Biochemist: The target is a GNAT family N-acetyltransferase: MMEILQGNNKFYVGNEASPDAEITFQPSGDAIVIDHTYTDPKLRGQGIAKQLVERAVDYAREHNLKIVPLCPYARVVMERDPEMQSLIK

The starting nanobody, numbered sequentially along its chain, is: EVQLVESGGGLVKPGGSLRLSCAASGFTFSDRYMAWFRQAPGKEREFVSAIYEEGKTVYADSVKGRFTISRDNAKNSLYLQMNSLRAEDTAVYYCAAMLPGGYYFGYDYGAVWGQGTLVTVSS

Modelled complex:
Amino acid sequence: MMEILQGNNKFYVGNEASPDAEITFQPSGDAIVIDHTYTDPKLRGQGIAKQLVERAVDYAREHNLKIVPLCPYARVVMERDPEMQSLIK
Amino acid sequence: EVQLVESGGGLVKPGGSLRLSCAASGFTFSDRYMAWFRQAPGKEREFVSAIYEEGKTVYADSVKGRFTISRDNAKNSLYLQMNSLRAEDTAVYYCAAMLPGGYYFGYDYGAVWGQGTLVTVSS
């Protein structure tokens, strides 16, 4: 499992300034708006993109926040999992 | 080339109404969800509302009940009806489209923004 690190309004793998994978979000009242996902092609097929969504969901739970998954990938991941779906605003 | 062009901003008194429009081109509008964001002077851009391709809508708590997002897929247009406007609604309003990753945009999903349209709510 690659190590997922926390940055300013994001979670990422590798270098914070030039990550190999990341998910970013912005605060909005009682929610976070997931507005970007990126996974380097060399990392695809390893589940890192889904793990980043899961980490963002854990963050939202920890802070009692809902999620607006504006990013299409994050939306699909969250809608397929009933526990994550419950956090969609 | 992808373009989003906002219009309909202006000066309005508290309690008034405005209707914003966003004309989209350069992508298949009907299969994308669309959003409005706003940025007040000296503040970070914040989420206002989104509408999914199937018509489901989401609103920030601060605008729920006062603003209505809608789309017209035949006209490739996104709208924001703003009622009961307050001074805190003063901002530049931006239309946004979330486009999938690929060679053109790298391997990510990112927002494409319009130029914005200014809404000023003042007595």

Structural biologist: Every structure and outcome here is a computed prediction, with no lab measurement behind it.

Biochemist: How do E to Y at position 54 and Y to H at 109 change binding?

Structural biologist: They leave predicted binding about as is, so the parent stays. Binder position 54 loses its salt bridge to target R75. In CDR3, H109 keeps the backbone hydrogen bond to target T37 and rests against Y73 instead of C71 and P72.

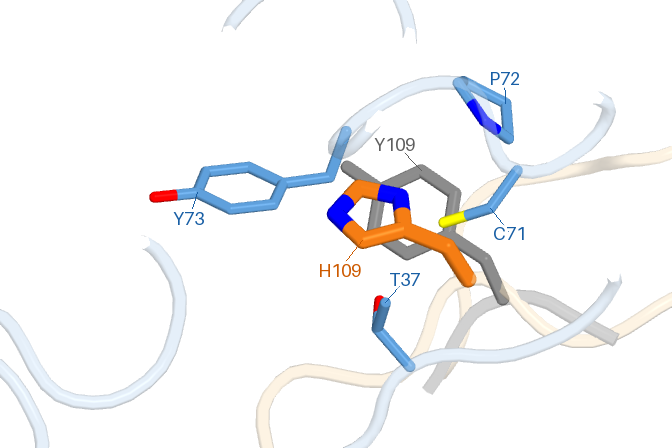
Y to H at position 109, with the old side chain gray, the new one orange, and target T37, C71, P72 and Y73 blue. Only one of the repeated predictions is pictured each time, with dashes for its possible hydrogen bonds; the description keeps to bonds found in a majority of the models.

Biochemist: What's the verdict on V to E at position 58 with D to V at 108?

Structural biologist: Very unfavourable, with far weaker predicted binding. The parent's V58 touches target V68 and K89, and its D108 touches target Y38. The variant has no reliable placement, so contacts cannot assign blame.

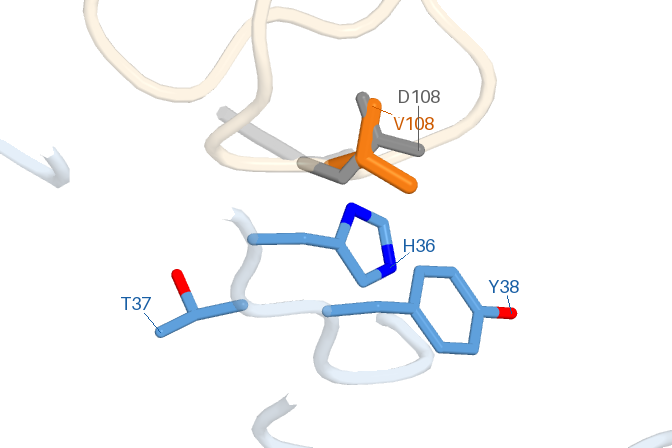
D to V at position 108, with target H36, T37 and Y38.

Biochemist: Is the binder better or worse after Y to W at position 52?

Structural biologist: It is predicted to bind better, and becomes the parent. In CDR2, tyrosine packs against target R75, while tryptophan also reaches V68 and P69. The larger ring probably covers more nonpolar surface.

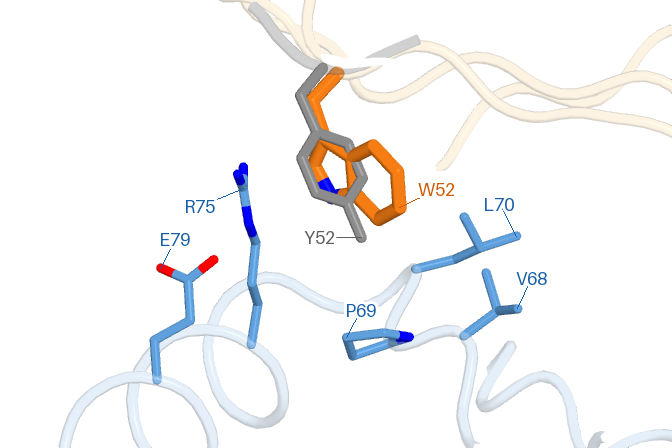
Y to W at position 52, with target V68, P69 and R75.

Biochemist: Which way does binding move with E to D at position 53 and Y to R at 107?

Structural biologist: Upward in the prediction, and both carry forward. The shorter D53 loses the salt bridge to target R75. Where Y107 only grazes the target, R107 lies against its A49 and Y73 and makes a backbone hydrogen bond to its T37. Nearby CDR3 residues gain hydrogen bonds too, suggesting a better seated loop, though neither substitution is isolated.

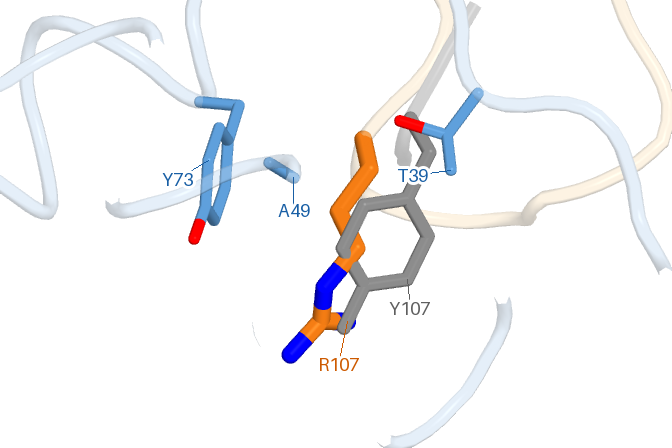
Y to R at position 107, with target T39, A49 and Y73.

Biochemist: What do Y to F at position 59, Y to N at 104 and Y to L at 109 do?

Structural biologist: They sharply erode predicted binding. Position 59 skims target K89 either way. N104 gives up target T39, R44 and G45, while L109 loses hydrogen bonds to target H36 and T37 and packing against C71 through Y73. A loosened CDR3 is the likely cause.

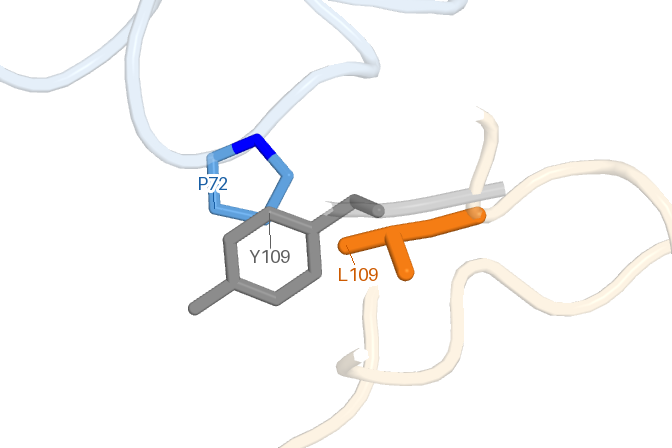
Y to L at position 109, with target P72 and the old binder overlaid on the new pose.

Biochemist: What's the verdict on Y to G at position 109?

Structural biologist: Unfavourable, with weaker predicted binding. Tyrosine's packing against target C71 through Y73 disappears, as do its backbone hydrogen bonds, leaving a glancing contact with target H36. Glycine may make the loop too flexible.

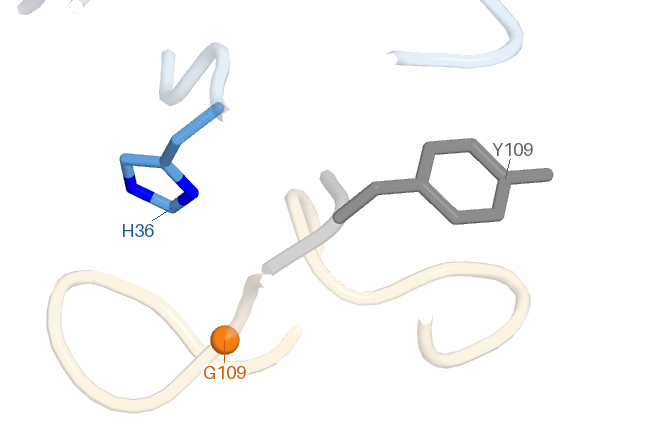
Y to G at position 109, with target H36 and the old binder overlaid on the new pose.

Biochemist: Is the binder better or worse after A to Y at position 35 and M to K at 98?

Structural biologist: It is predicted to bind far worse, with no dependable docking. In the parent, both positions touch target L70, and M98 also meets target D35 and C71. Added bulk and charge may suit this largely nonpolar patch poorly.

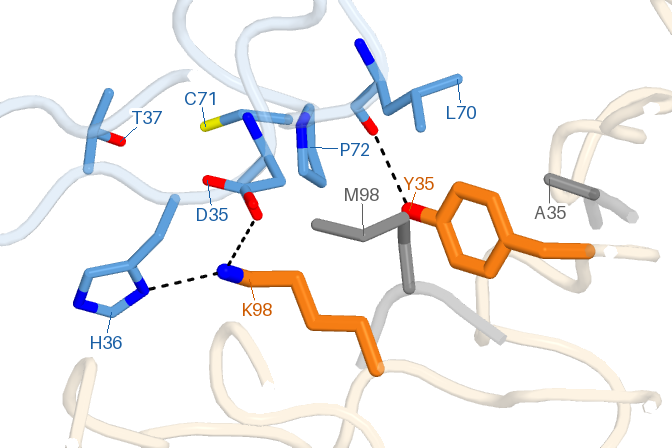
M to K at position 98 and A to Y at 35, with target D35, L70 and C71.

Biochemist: Which way does binding move with W to Q at position 52, M to H at 98 and D to Y at 108?

Structural biologist: Steeply downward in the prediction. The parent's residues contact target R75, L70 and Y38 respectively, among others. The variant's placement is too uncertain to say which loss matters.

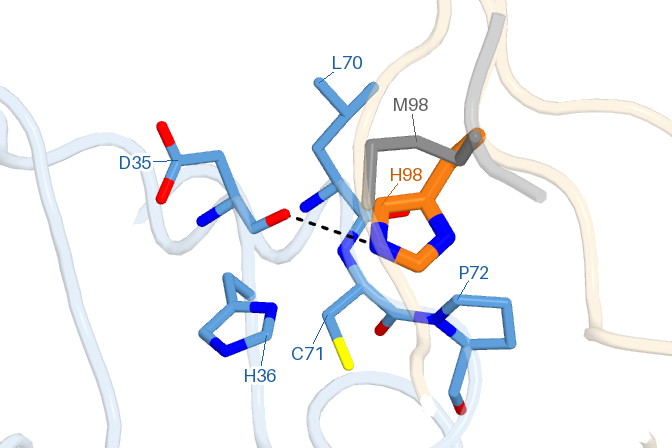
M to H at position 98, with target D35, L70 and C71.

Biochemist: How does W to Q at position 52 alone change binding?

Structural biologist: It greatly erodes expected binding. Glutamine loses target V68 and P69 and only brushes R75, which also loses its salt bridge to binder E54. A flexible polar side chain apparently cannot replace the ring's broad face.

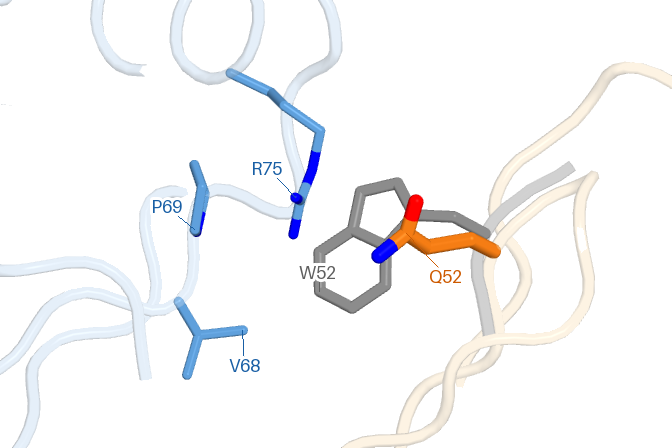
W to Q at position 52, with target V68, P69 and R75.

Biochemist: Your verdict on Y to F at position 103, R to K at 107 and D to M at 108?

Structural biologist: Unfavourable: modelled binding weakens. F103 leaves target P41 and R44, and K107 trades target T37, A49 and Y73 for a faint touch on Y38. M108 meets target H36 instead of Y38 and T39. Two substitutions look conservative, yet the trio strips away loop contacts.

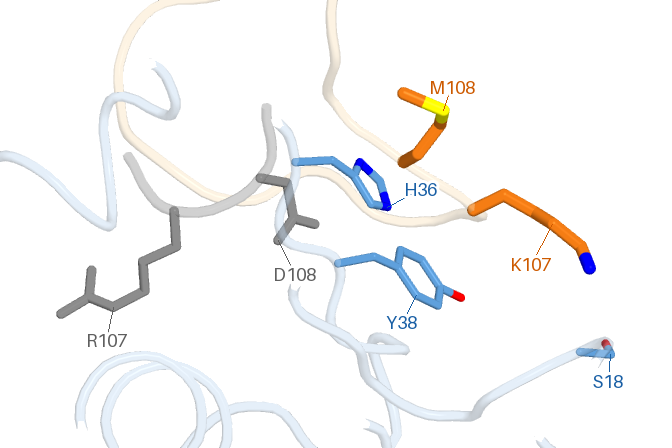
D to M at position 108 and R to K at 107, with target S18, H36 and Y38 and the old binder overlaid on the new pose.

Biochemist: Is the binder better or worse after Y to W at position 33?

Structural biologist: It is predicted to bind far worse. This CDR1 position keeps target L70, P72 and R75 and adds C71, but loses its hydrogen bond to R75. Binder W52 and Y104 also shed contacts. The missing hydroxyl, the extra bulk or both may be responsible.

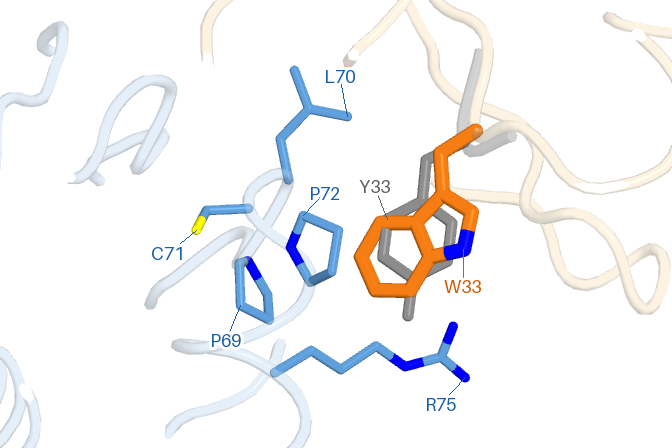
Y to W at position 33, with target L70, C71, P72 and R75.

Biochemist: Where does binding go with W to D at position 52 and M to L at 98?

Structural biologist: Far downward in the prediction, with no trustworthy pose. Aspartate removes the ring covering target V68, P69 and R75, probably a costly loss given the glutamine result. Leucine's own effect beside target L70 remains unknown.

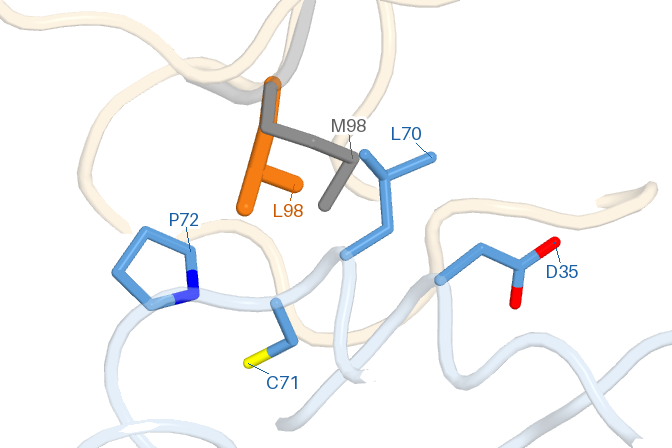
M to L at position 98, with target D35, L70 and C71 and the variant overlaid on the parent's pose.

Biochemist: What does D to S at position 108 do?

Structural biologist: It leaves predicted binding about the same, so the parent stays. Serine keeps both the packing against target Y38 and the hydrogen bond to T39's backbone, suggesting the negative charge is dispensable.

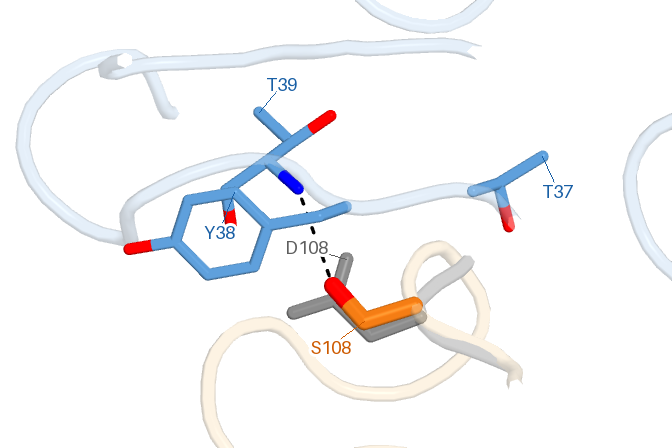
D to S at position 108, with target T37, Y38 and T39.

Biochemist: What's the verdict on W to D at position 52, R to Y at 107 and Y to R at 109?

Structural biologist: Very unfavourable, with far weaker predicted binding and no reliable complex. The parent's side chains against target P69, A49 and P72 are all replaced at once, so their effects cannot be separated.

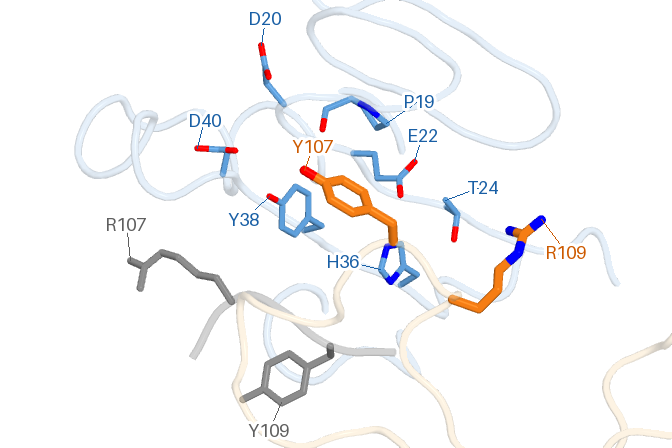
Y to R at position 109 and R to Y at 107, with target E22, H36 and Y38 and the variant overlaid on the parent's pose.

Biochemist: Is the binder better or worse after W to F at position 52, D to S at 108 and Y to H at 109?

Structural biologist: It is predicted to bind better, and all three carry forward. The pose shifts, with F52 keeping target P69 and R75 and exchanging V68 for L70. S108 leaves target Y38 and T39 for a backbone hydrogen bond to H36, which binder H109 merely grazes, having lost tyrosine's packing. Binder D53 gains a salt bridge to target R75, and framework R45 and F47 gain backbone hydrogen bonds to target Q26. The benefit may come from this overall reseating.

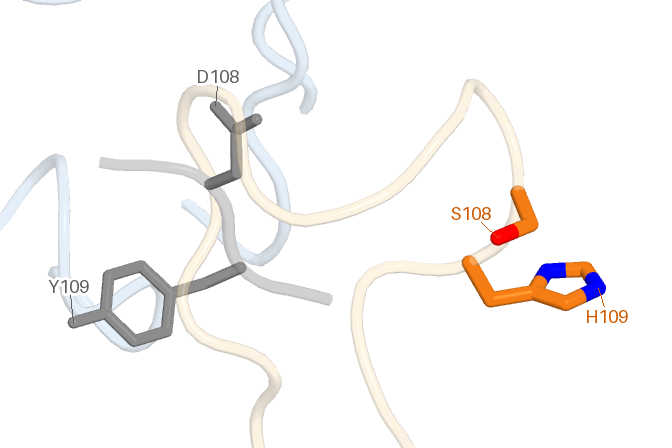
Y to H at position 109 and D to S at 108, with the old binder overlaid on the new pose and no target residue close enough to draw.

Biochemist: Which way does binding move with K to E at position 56 and G to L at 101?

Structural biologist: Sharply downward in the prediction. E56 turns a like-charge encounter with target R75 into a salt bridge, but loses the hydrogen bond to target K89, and binder D53 loses its own bridge. L101 drops glycine's light contacts with target T37, C71 and Y73. Leucine may not fit the loop, though either substitution could be responsible.

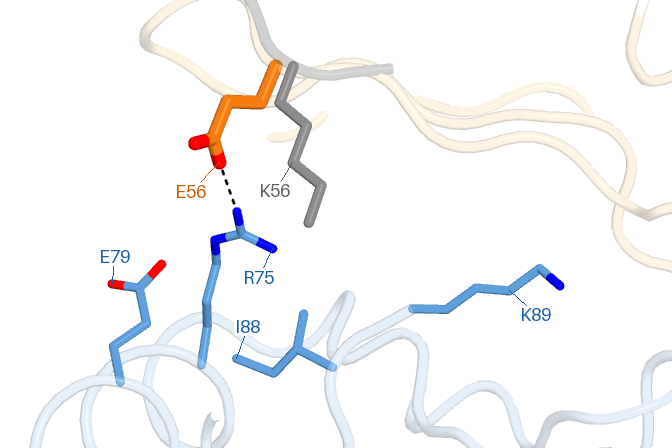
K to E at position 56, with target R75, E79, I88 and K89.

Biochemist: How does Y to H at position 103 change binding?

Structural biologist: It erodes predicted binding. Tyrosine lies against target T39, R44 and A49, whereas histidine finds no lasting contact, and binder P100 loses its backbone hydrogen bond to target Y73. The larger ring probably helps anchor CDR3.

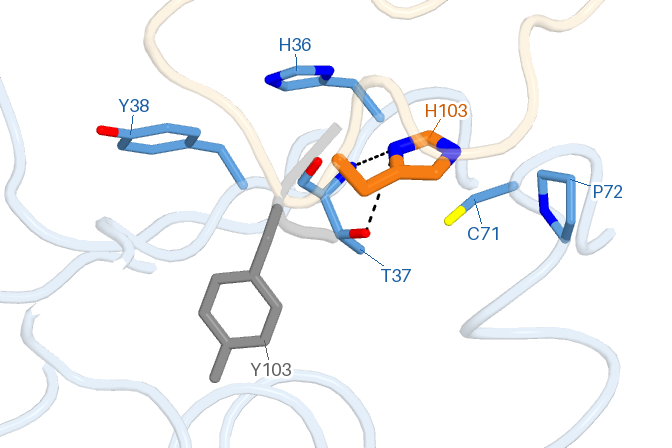
Y to H at position 103, with target H36, T37, Y38, C71 and P72 and the old binder overlaid on the new pose.

Biochemist: Which design is best overall?

Structural biologist: The one carrying F52, D53, R107, S108 and H109. Its interface is confidently modelled, and its predicted binding is far better than the start's: EVQLVESGGGLVKPGGSLRLSCAASGFTFSDRYMAWFRQAPGKEREFVSAIFDEGKTVYADSVKGRFTISRDNAKNSLYLQMNSLRAEDTAVYYCAAMLPGGYYFGRSHGAVWGQGTLVTVSS

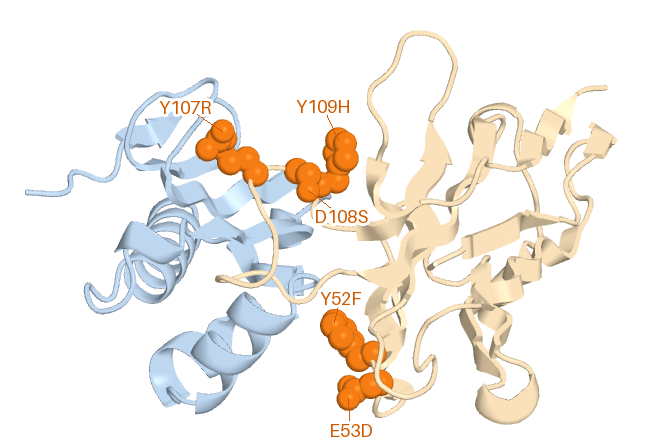
The final complex, with the target pale blue, the binder pale orange and side chains that differ from the start as orange spheres.

Biochemist: What does this target want from a binder?

Structural biologist: The predictions favour aromatic and nonpolar cover around target L70, from binder Y33, F37, F47, F52 and M98. Acidic residues at binder positions 53 and 54 pair with target R75, while binder V58 and D61 meet target K89. CDR3 makes backbone hydrogen bonds through P100, G102 and S108, and packs through Y103 and R107. Position 108 accepts aspartate or serine, and 109 accepts tyrosine or, in the combinations seen, histidine.

They disfavour replacing the ring at 52 with a polar side chain, as well as tryptophan at 33, histidine at 103 and glycine at 109. Charge at 58 or 98 and bulk at 35 or 101 also look risky, though that evidence comes only from combined substitutions.